# Shaping a minibinder against a cold shock domain

The target is a cold shock domain-containing protein from a Thermomicrobiales bacterium. The site is a patch of aromatic side chains on its β-strands, bordered by charged residues and loops.

Target sequence: MQRAVAAAPRVDSSTLPVGTGIVDRFDEVKGFGFIRQSAGGSDVFFHQSSVRGVRPRVGDEVEFRLGQGEKGPRGEEVRVLLNNEDYY

Starting minibinder, 91 residues: SERLRELAERDFEGMSEEEVEAAIEELPEEYRGDEPELYQIVMNSGTAEEIEQAKALMDEADADALKSLQRLLRLLVRMLIRLEEEAARNQ

All structures and binding changes here come from computer predictions, and none is measured.

At the start, binder helices 3 and 4 cover target F32, F34 and F45. Helix 3 and the loop before it also meet target K71, while helix 4 pairs charges with target D24, R25 and D43. Each step makes one or more swaps in the current lead, the best binder so far.

## The aromatic patch and its rim

Problem 1. Do Y39W, A48P, D62N and K67R strengthen the binder's hold on the target?

Solution. No, predicted binding gets far weaker, and the starting design stays. Binder Y39 in helix 3 rests on target F32 and F34, and binder D62 lies near the like charge of target D27. Binder A48 and K67 have no steady contacts. The variant cannot be placed reliably. Tryptophan may crowd the patch, or proline may disturb helix 4, but neither is tested alone.

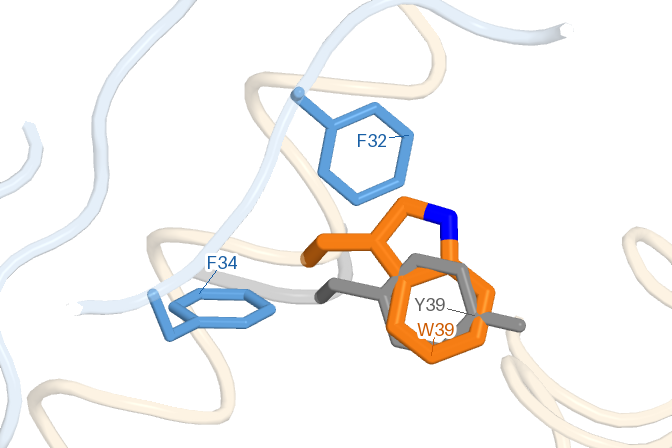
Y39W beside target F32 and F34, with the old side chain gray, the new one orange and target residues blue. These views use one predicted model apiece and draw its polar contacts as dashes; some don't hold up in repeat predictions, and the text doesn't count them.

Problem 2. The budget covers only variants predicted to improve binding. Does one with P36L, Y39F, Q40D and K55D qualify?

Solution. It doesn't; predicted binding drops sharply, leaving no dependable bound structure. In the current lead, binder P36, Y39 and Q40 cover the aromatic patch, and K55 in helix 4 forms salt bridges with target D24 and D43. An aspartate facing those acids is a plausible culprit, though any of the swaps could contribute.

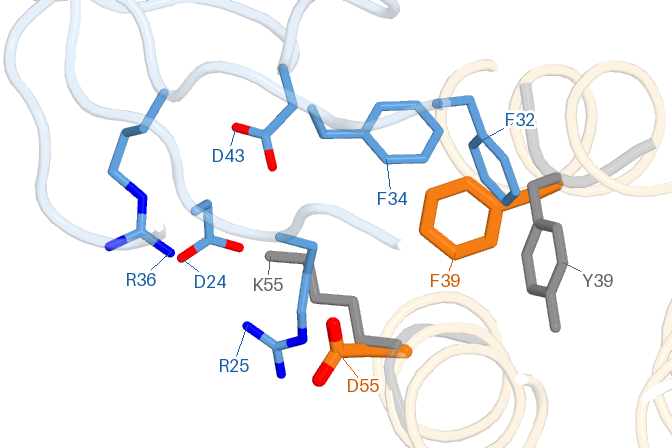
K55D and Y39F laid onto the earlier design's pose, near target D24, R25, F32, F34 and D43.

Problem 3. Is R32E an upgrade?

Solution. No, more of a sidegrade in predicted binding, so it is not kept. This binder loop residue hydrogen-bonds to target K71 through its backbone both before and after, which probably explains why reversing the side chain's charge matters little.

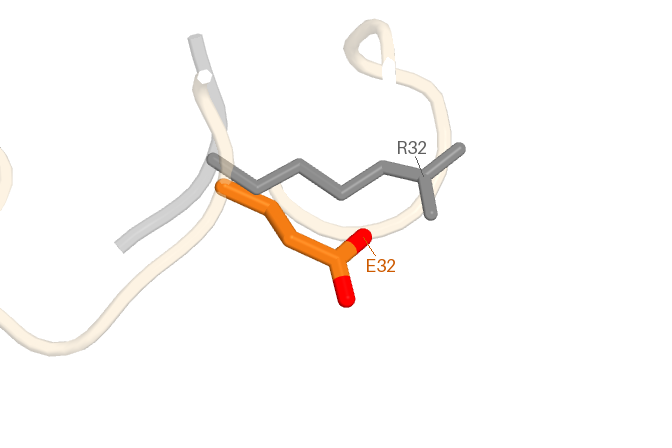
R32E, with no target residue close enough to be drawn.

Problem 4. Do Q40K, I41V, M58K and A61L tighten the binder's grip?

Solution. No, the modelled grip is much weaker, with no trustworthy placement. In the current lead, binder Q40 and I41 lie against target K71, binder M58 covers target R25, F32 and F34, and binder A61 grazes target D27. The lysines would bring positive charge near target K71 and R25, so repulsion is a reasonable guess.

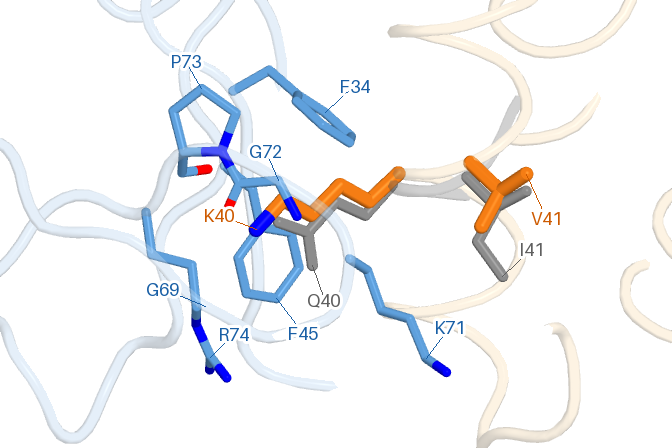
Q40K and I41V laid onto the earlier design's pose, near target F34, F45, K71 and R74.

Problem 5. Does a variant with Y31W, E35L, I41A and A65L earn a place in the budget?

Solution. It doesn't; computed binding falls steeply, and how the variant sits is uncertain. Leucine cannot keep the salt bridge from binder E35, in helix 3, to target K30, and alanine offers target K71 less surface than isoleucine. Binder Y31 and A65 only brush the target beforehand. The loss cannot be assigned to one swap.

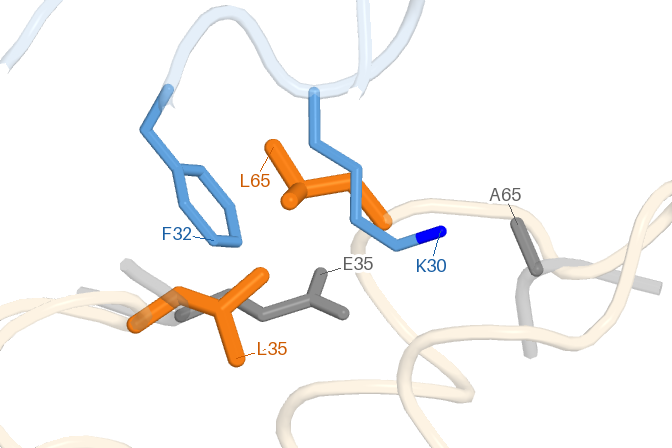
E35L and A65L with target K30 and F32.

Problem 6. Is P36A an upgrade?

Solution. Yes, a predicted upgrade, and it becomes the current lead. In helix 3, proline touches target F32 and F45, whereas alanine touches only F32. Binder Q40 gains contact with target F34 but loses its hydrogen bonds to the backbone of target G72 and P73. These contacts do not readily explain the gain; perhaps the smaller residue lets the helix settle better.

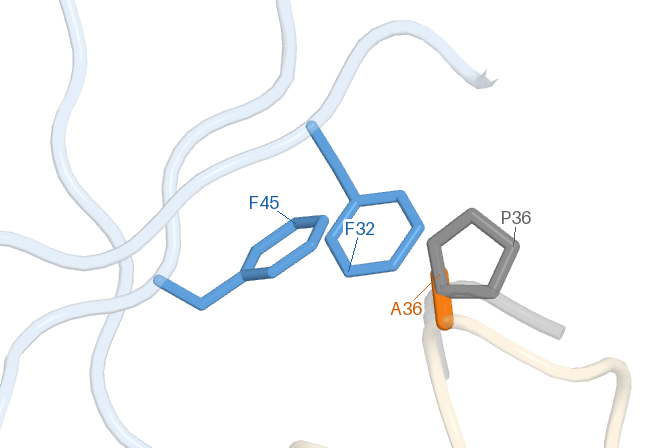
P36A beside target F32 and F45.

## Where helices 3 and 4 meet the strands

Problem 7. Does M58F strengthen the binder's hold?

Solution. No, predicted binding gets weaker, so the swap is not kept. Methionine in helix 4 touches target R25, F32 and F34, and phenylalanine adds F26, D27 and K30. Binder Q40 trades its contact with target F34 for a hydrogen bond to the target G72 backbone. The cause of the loss is unclear, but wider contact does not guarantee a better design.

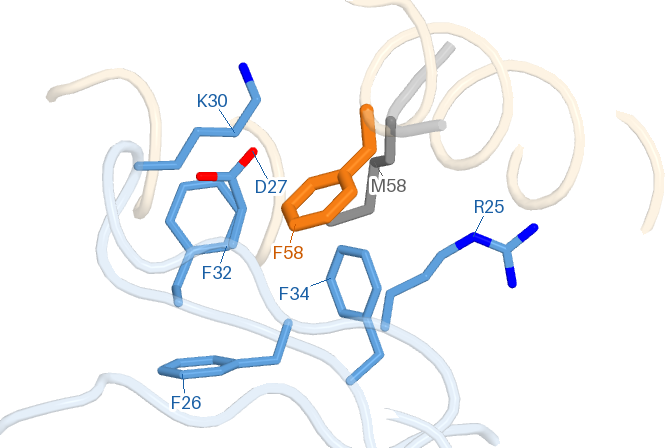
M58F among target R25, F26, D27, K30, F32 and F34.

Problem 8. With funds only for predicted improvements, does S45Y with D62S qualify?

Solution. It doesn't; modelled binding goes down. Binder S45 in helix 3 has no steady partner, and tyrosine there merely skims target K71. Binder position 62 has no lasting contact as aspartate or serine. Binder Q40 shifts as in the previous step, but the contacts offer no clear explanation.

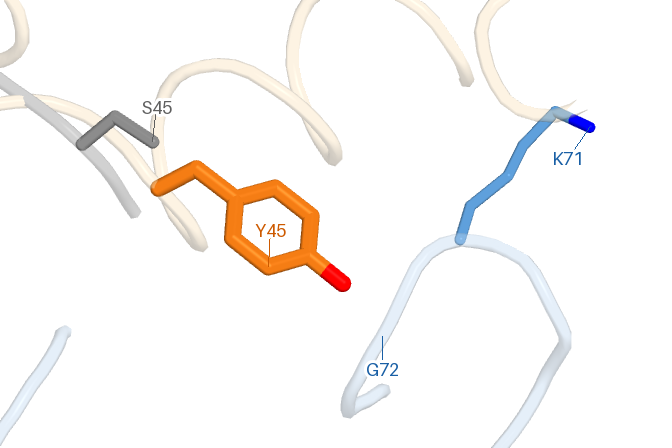
S45Y near target K71 and G72.

Problem 9. Is I41S with M43Q an upgrade?

Solution. No, a predicted downgrade. Both swaps lie in helix 3. Glutamine keeps methionine's contact with target F34 and adds a hydrogen bond to the target D43 backbone. Serine, however, hardly reaches target K71, where isoleucine fits snugly. Much of a lysine side chain is hydrocarbon, so losing nonpolar cover may outweigh the new bond.

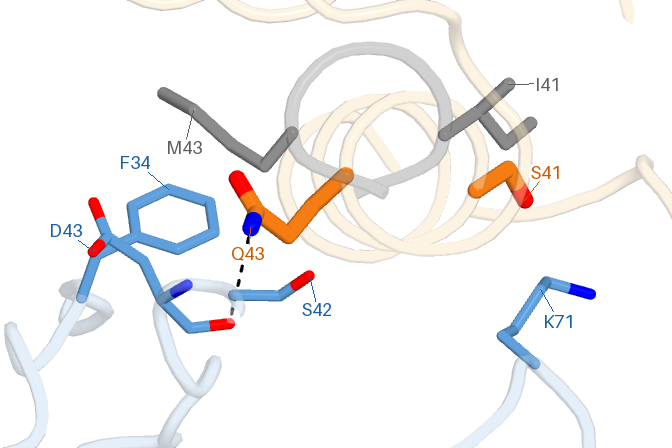
M43Q and I41S with target F34, S42, D43 and K71.

Problem 10. Do E37A, Y39F, S45Y and M58F strengthen the binder's hold?

Solution. Yes, they strengthen predicted binding, and all four enter the current lead. Binder A37 keeps contact with target K71, and binder F39 stays on target F32 and F34. Binder Y45 grazes target K71 and G72, while binder F58 spreads as widely as in step 7. Binder Q40 regains its bonds to the backbone of target G72 and P73.

M58F loses alone and S45Y loses alongside D62S, so context matters. Perhaps removing the hydroxyl at binder position 39 helps the rings fit together, but no variant isolates that effect.

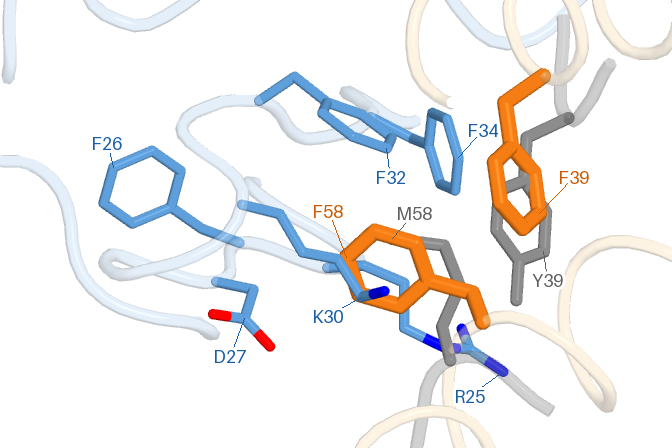
M58F and Y39F against target R25, F26, D27, K30, F32 and F34.

Problem 11. Does a variant with I41W, M43Y, K55Y and A61Y merit the budget?

Solution. It doesn't; expected binding plunges. Binder W41 reaches target E70 as well as K71, binder Y43 adds a bond to the target D43 backbone, and binder Y61 finds no steady partner. Binder Y55 hydrogen-bonds to target D43 but gives up lysine's salt bridges to D24 and D43. Binder E30 and R32 also lose their backbone bonds to target K71. Lost charge pairing and added bulk may both contribute.

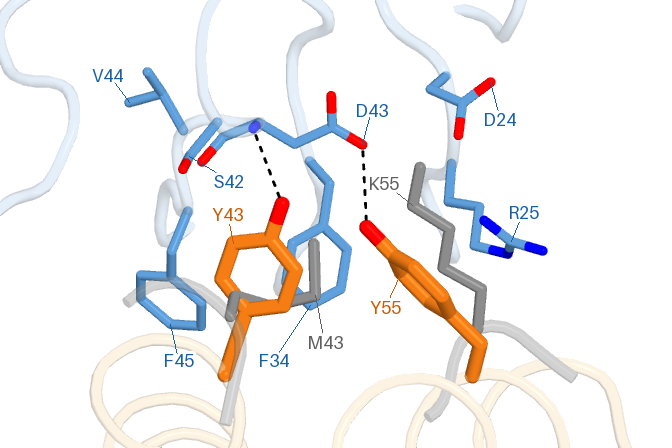
K55Y and M43Y near target D24, R25, F34 and D43.

Problem 12. Is the combination of E35I, A36L, F39Y and F58L an upgrade?

Solution. No, a large predicted downgrade, without a credible bound arrangement. Isoleucine removes the binder's salt bridge to target K30, while the other swaps reshape three side chains that all touch target F32. Leucine at binder position 36 appears in step 2 as well, hinting at limited room without proving it.

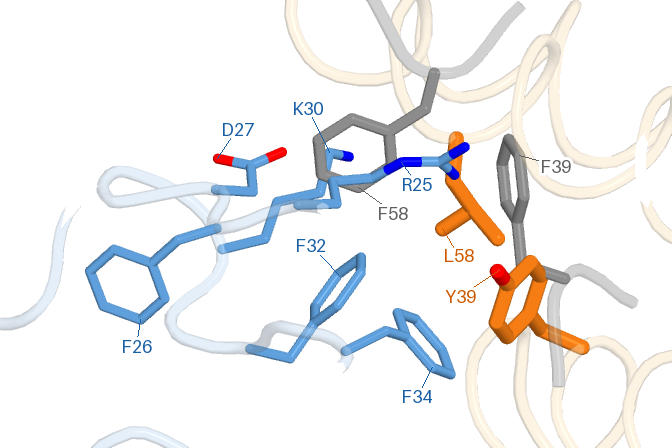
F58L and F39Y with target R25, F26, D27, K30, F32 and F34.

Problem 13. Does F58Q make the binder hold on more tightly?

Solution. No, predicted binding gets far weaker, and the binder's placement becomes unreliable. The helix 4 phenylalanine covers target F26, F32 and F34 along with R25, D27 and K30. This lone swap shows that the position matters, probably because a polar amide is a poor substitute for a large hydrophobic group against those rings.

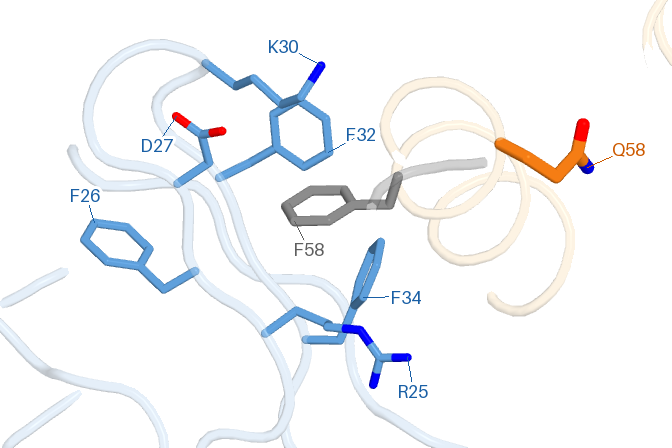
F58Q laid onto the earlier design's pose, among target R25, F26, D27, K30, F32 and F34.

## Around the target's K71 loop

Problem 14. Only predicted gains get funded. Does Q40E with I41V qualify?

Solution. It qualifies; computed binding goes up, and both helix 3 swaps join the current lead. Glutamate still lies against target F45 and K71, and exchanges glutamine's bonds to the target backbone for a salt bridge with target R74. Valine keeps contact with target K71. The new charge pair is the likelier source of the gain, though the swaps are not tested separately.

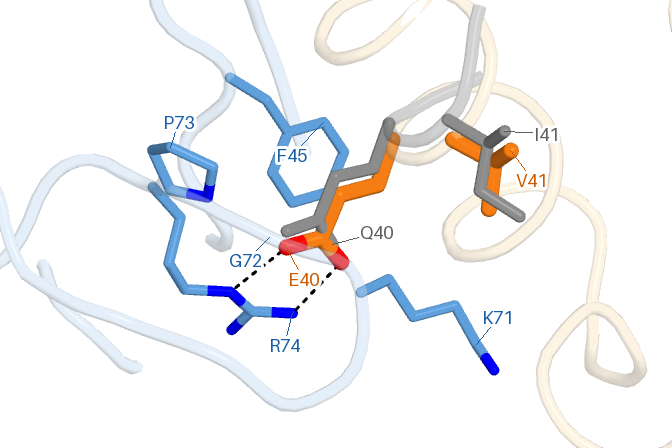
Q40E and I41V beside target F45, K71, G72, P73 and R74.

Problem 15. Is E35R with N44Q an upgrade?

Solution. No, a steep downgrade in the prediction. Arginine loses the salt bridge to target K30 and finds no stable contact, although binder D62 now pairs with that lysine. Further along helix 3, glutamine keeps asparagine's contacts with target G72 and P73 but loses the bond to the K71 backbone. Either loss could matter.

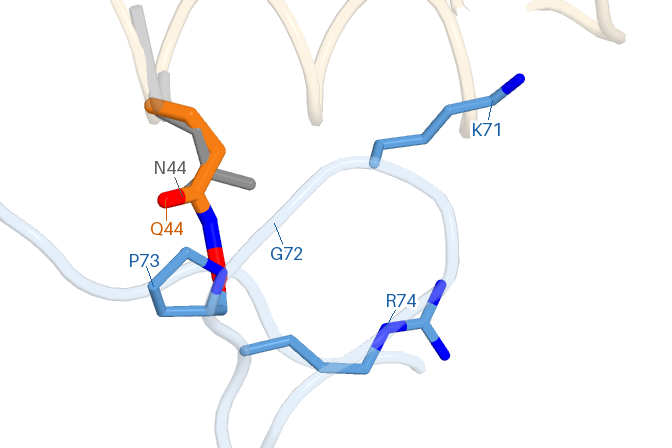
N44Q beside target K71, G72, P73 and R74.

Problem 16. Does E29M strengthen the binder's hold?

Solution. No, predicted binding stays roughly where it is, and the current lead stands. This binder loop position only brushes target K71 with either side chain, so its chemistry probably has little influence.

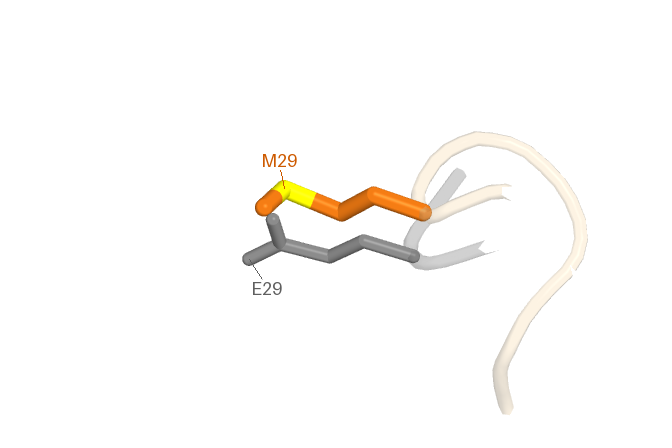
E29M, with no target residue near enough to be shown.

## The interface as a whole

The best design comes from step 14 and carries P36A, E37A, Y39F, Q40E, I41V, S45Y and M58F. Its predicted binding is far better than the starting design's, and its interface is modelled with confidence.

Final sequence: SERLRELAERDFEGMSEEEVEAAIEELPEEYRGDEAALFEVVMNYGTAEEIEQAKALFDEADADALKSLQRLLRLLVRMLIRLEEEAARNQ

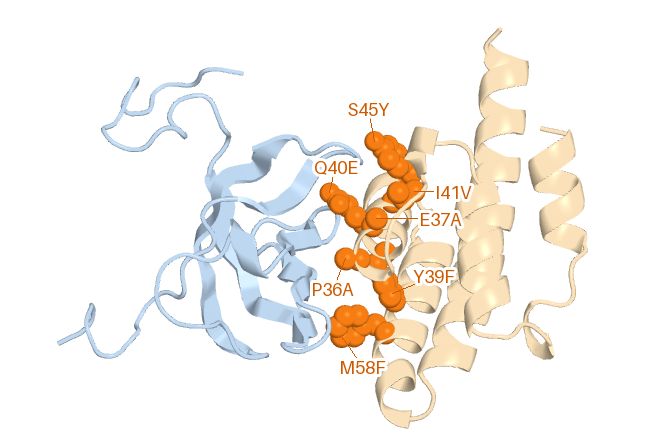
The final complex, with the target pale blue, the binder pale orange and side chains that differ from the start as orange spheres.

Over target F32, F34 and F45, the predictions favor a nonpolar binder surface made of small A36, aromatic F39, flexible M43 and large F58. Phenylalanine at 58 comes out ahead of methionine only alongside its companion swaps.

Around that core, they favor complementary charges: binder E35 with target K30, binder E40 with target R74, binder K55 with target D24 and D43, and the unvaried binder D59 with target R25. Target K71 is held by nonpolar binder A37 and V41, by hydrogen bonding from binder N44, and by the backbone of binder E30 and R32.

The predictions disfavor a polar side chain at binder position 58. With less certainty, because the swaps come in groups, they also disfavor removing the charges at 35 or 55, placing leucine at 36 or lysine at 40, making 41 very small or very bulky, and lengthening 44.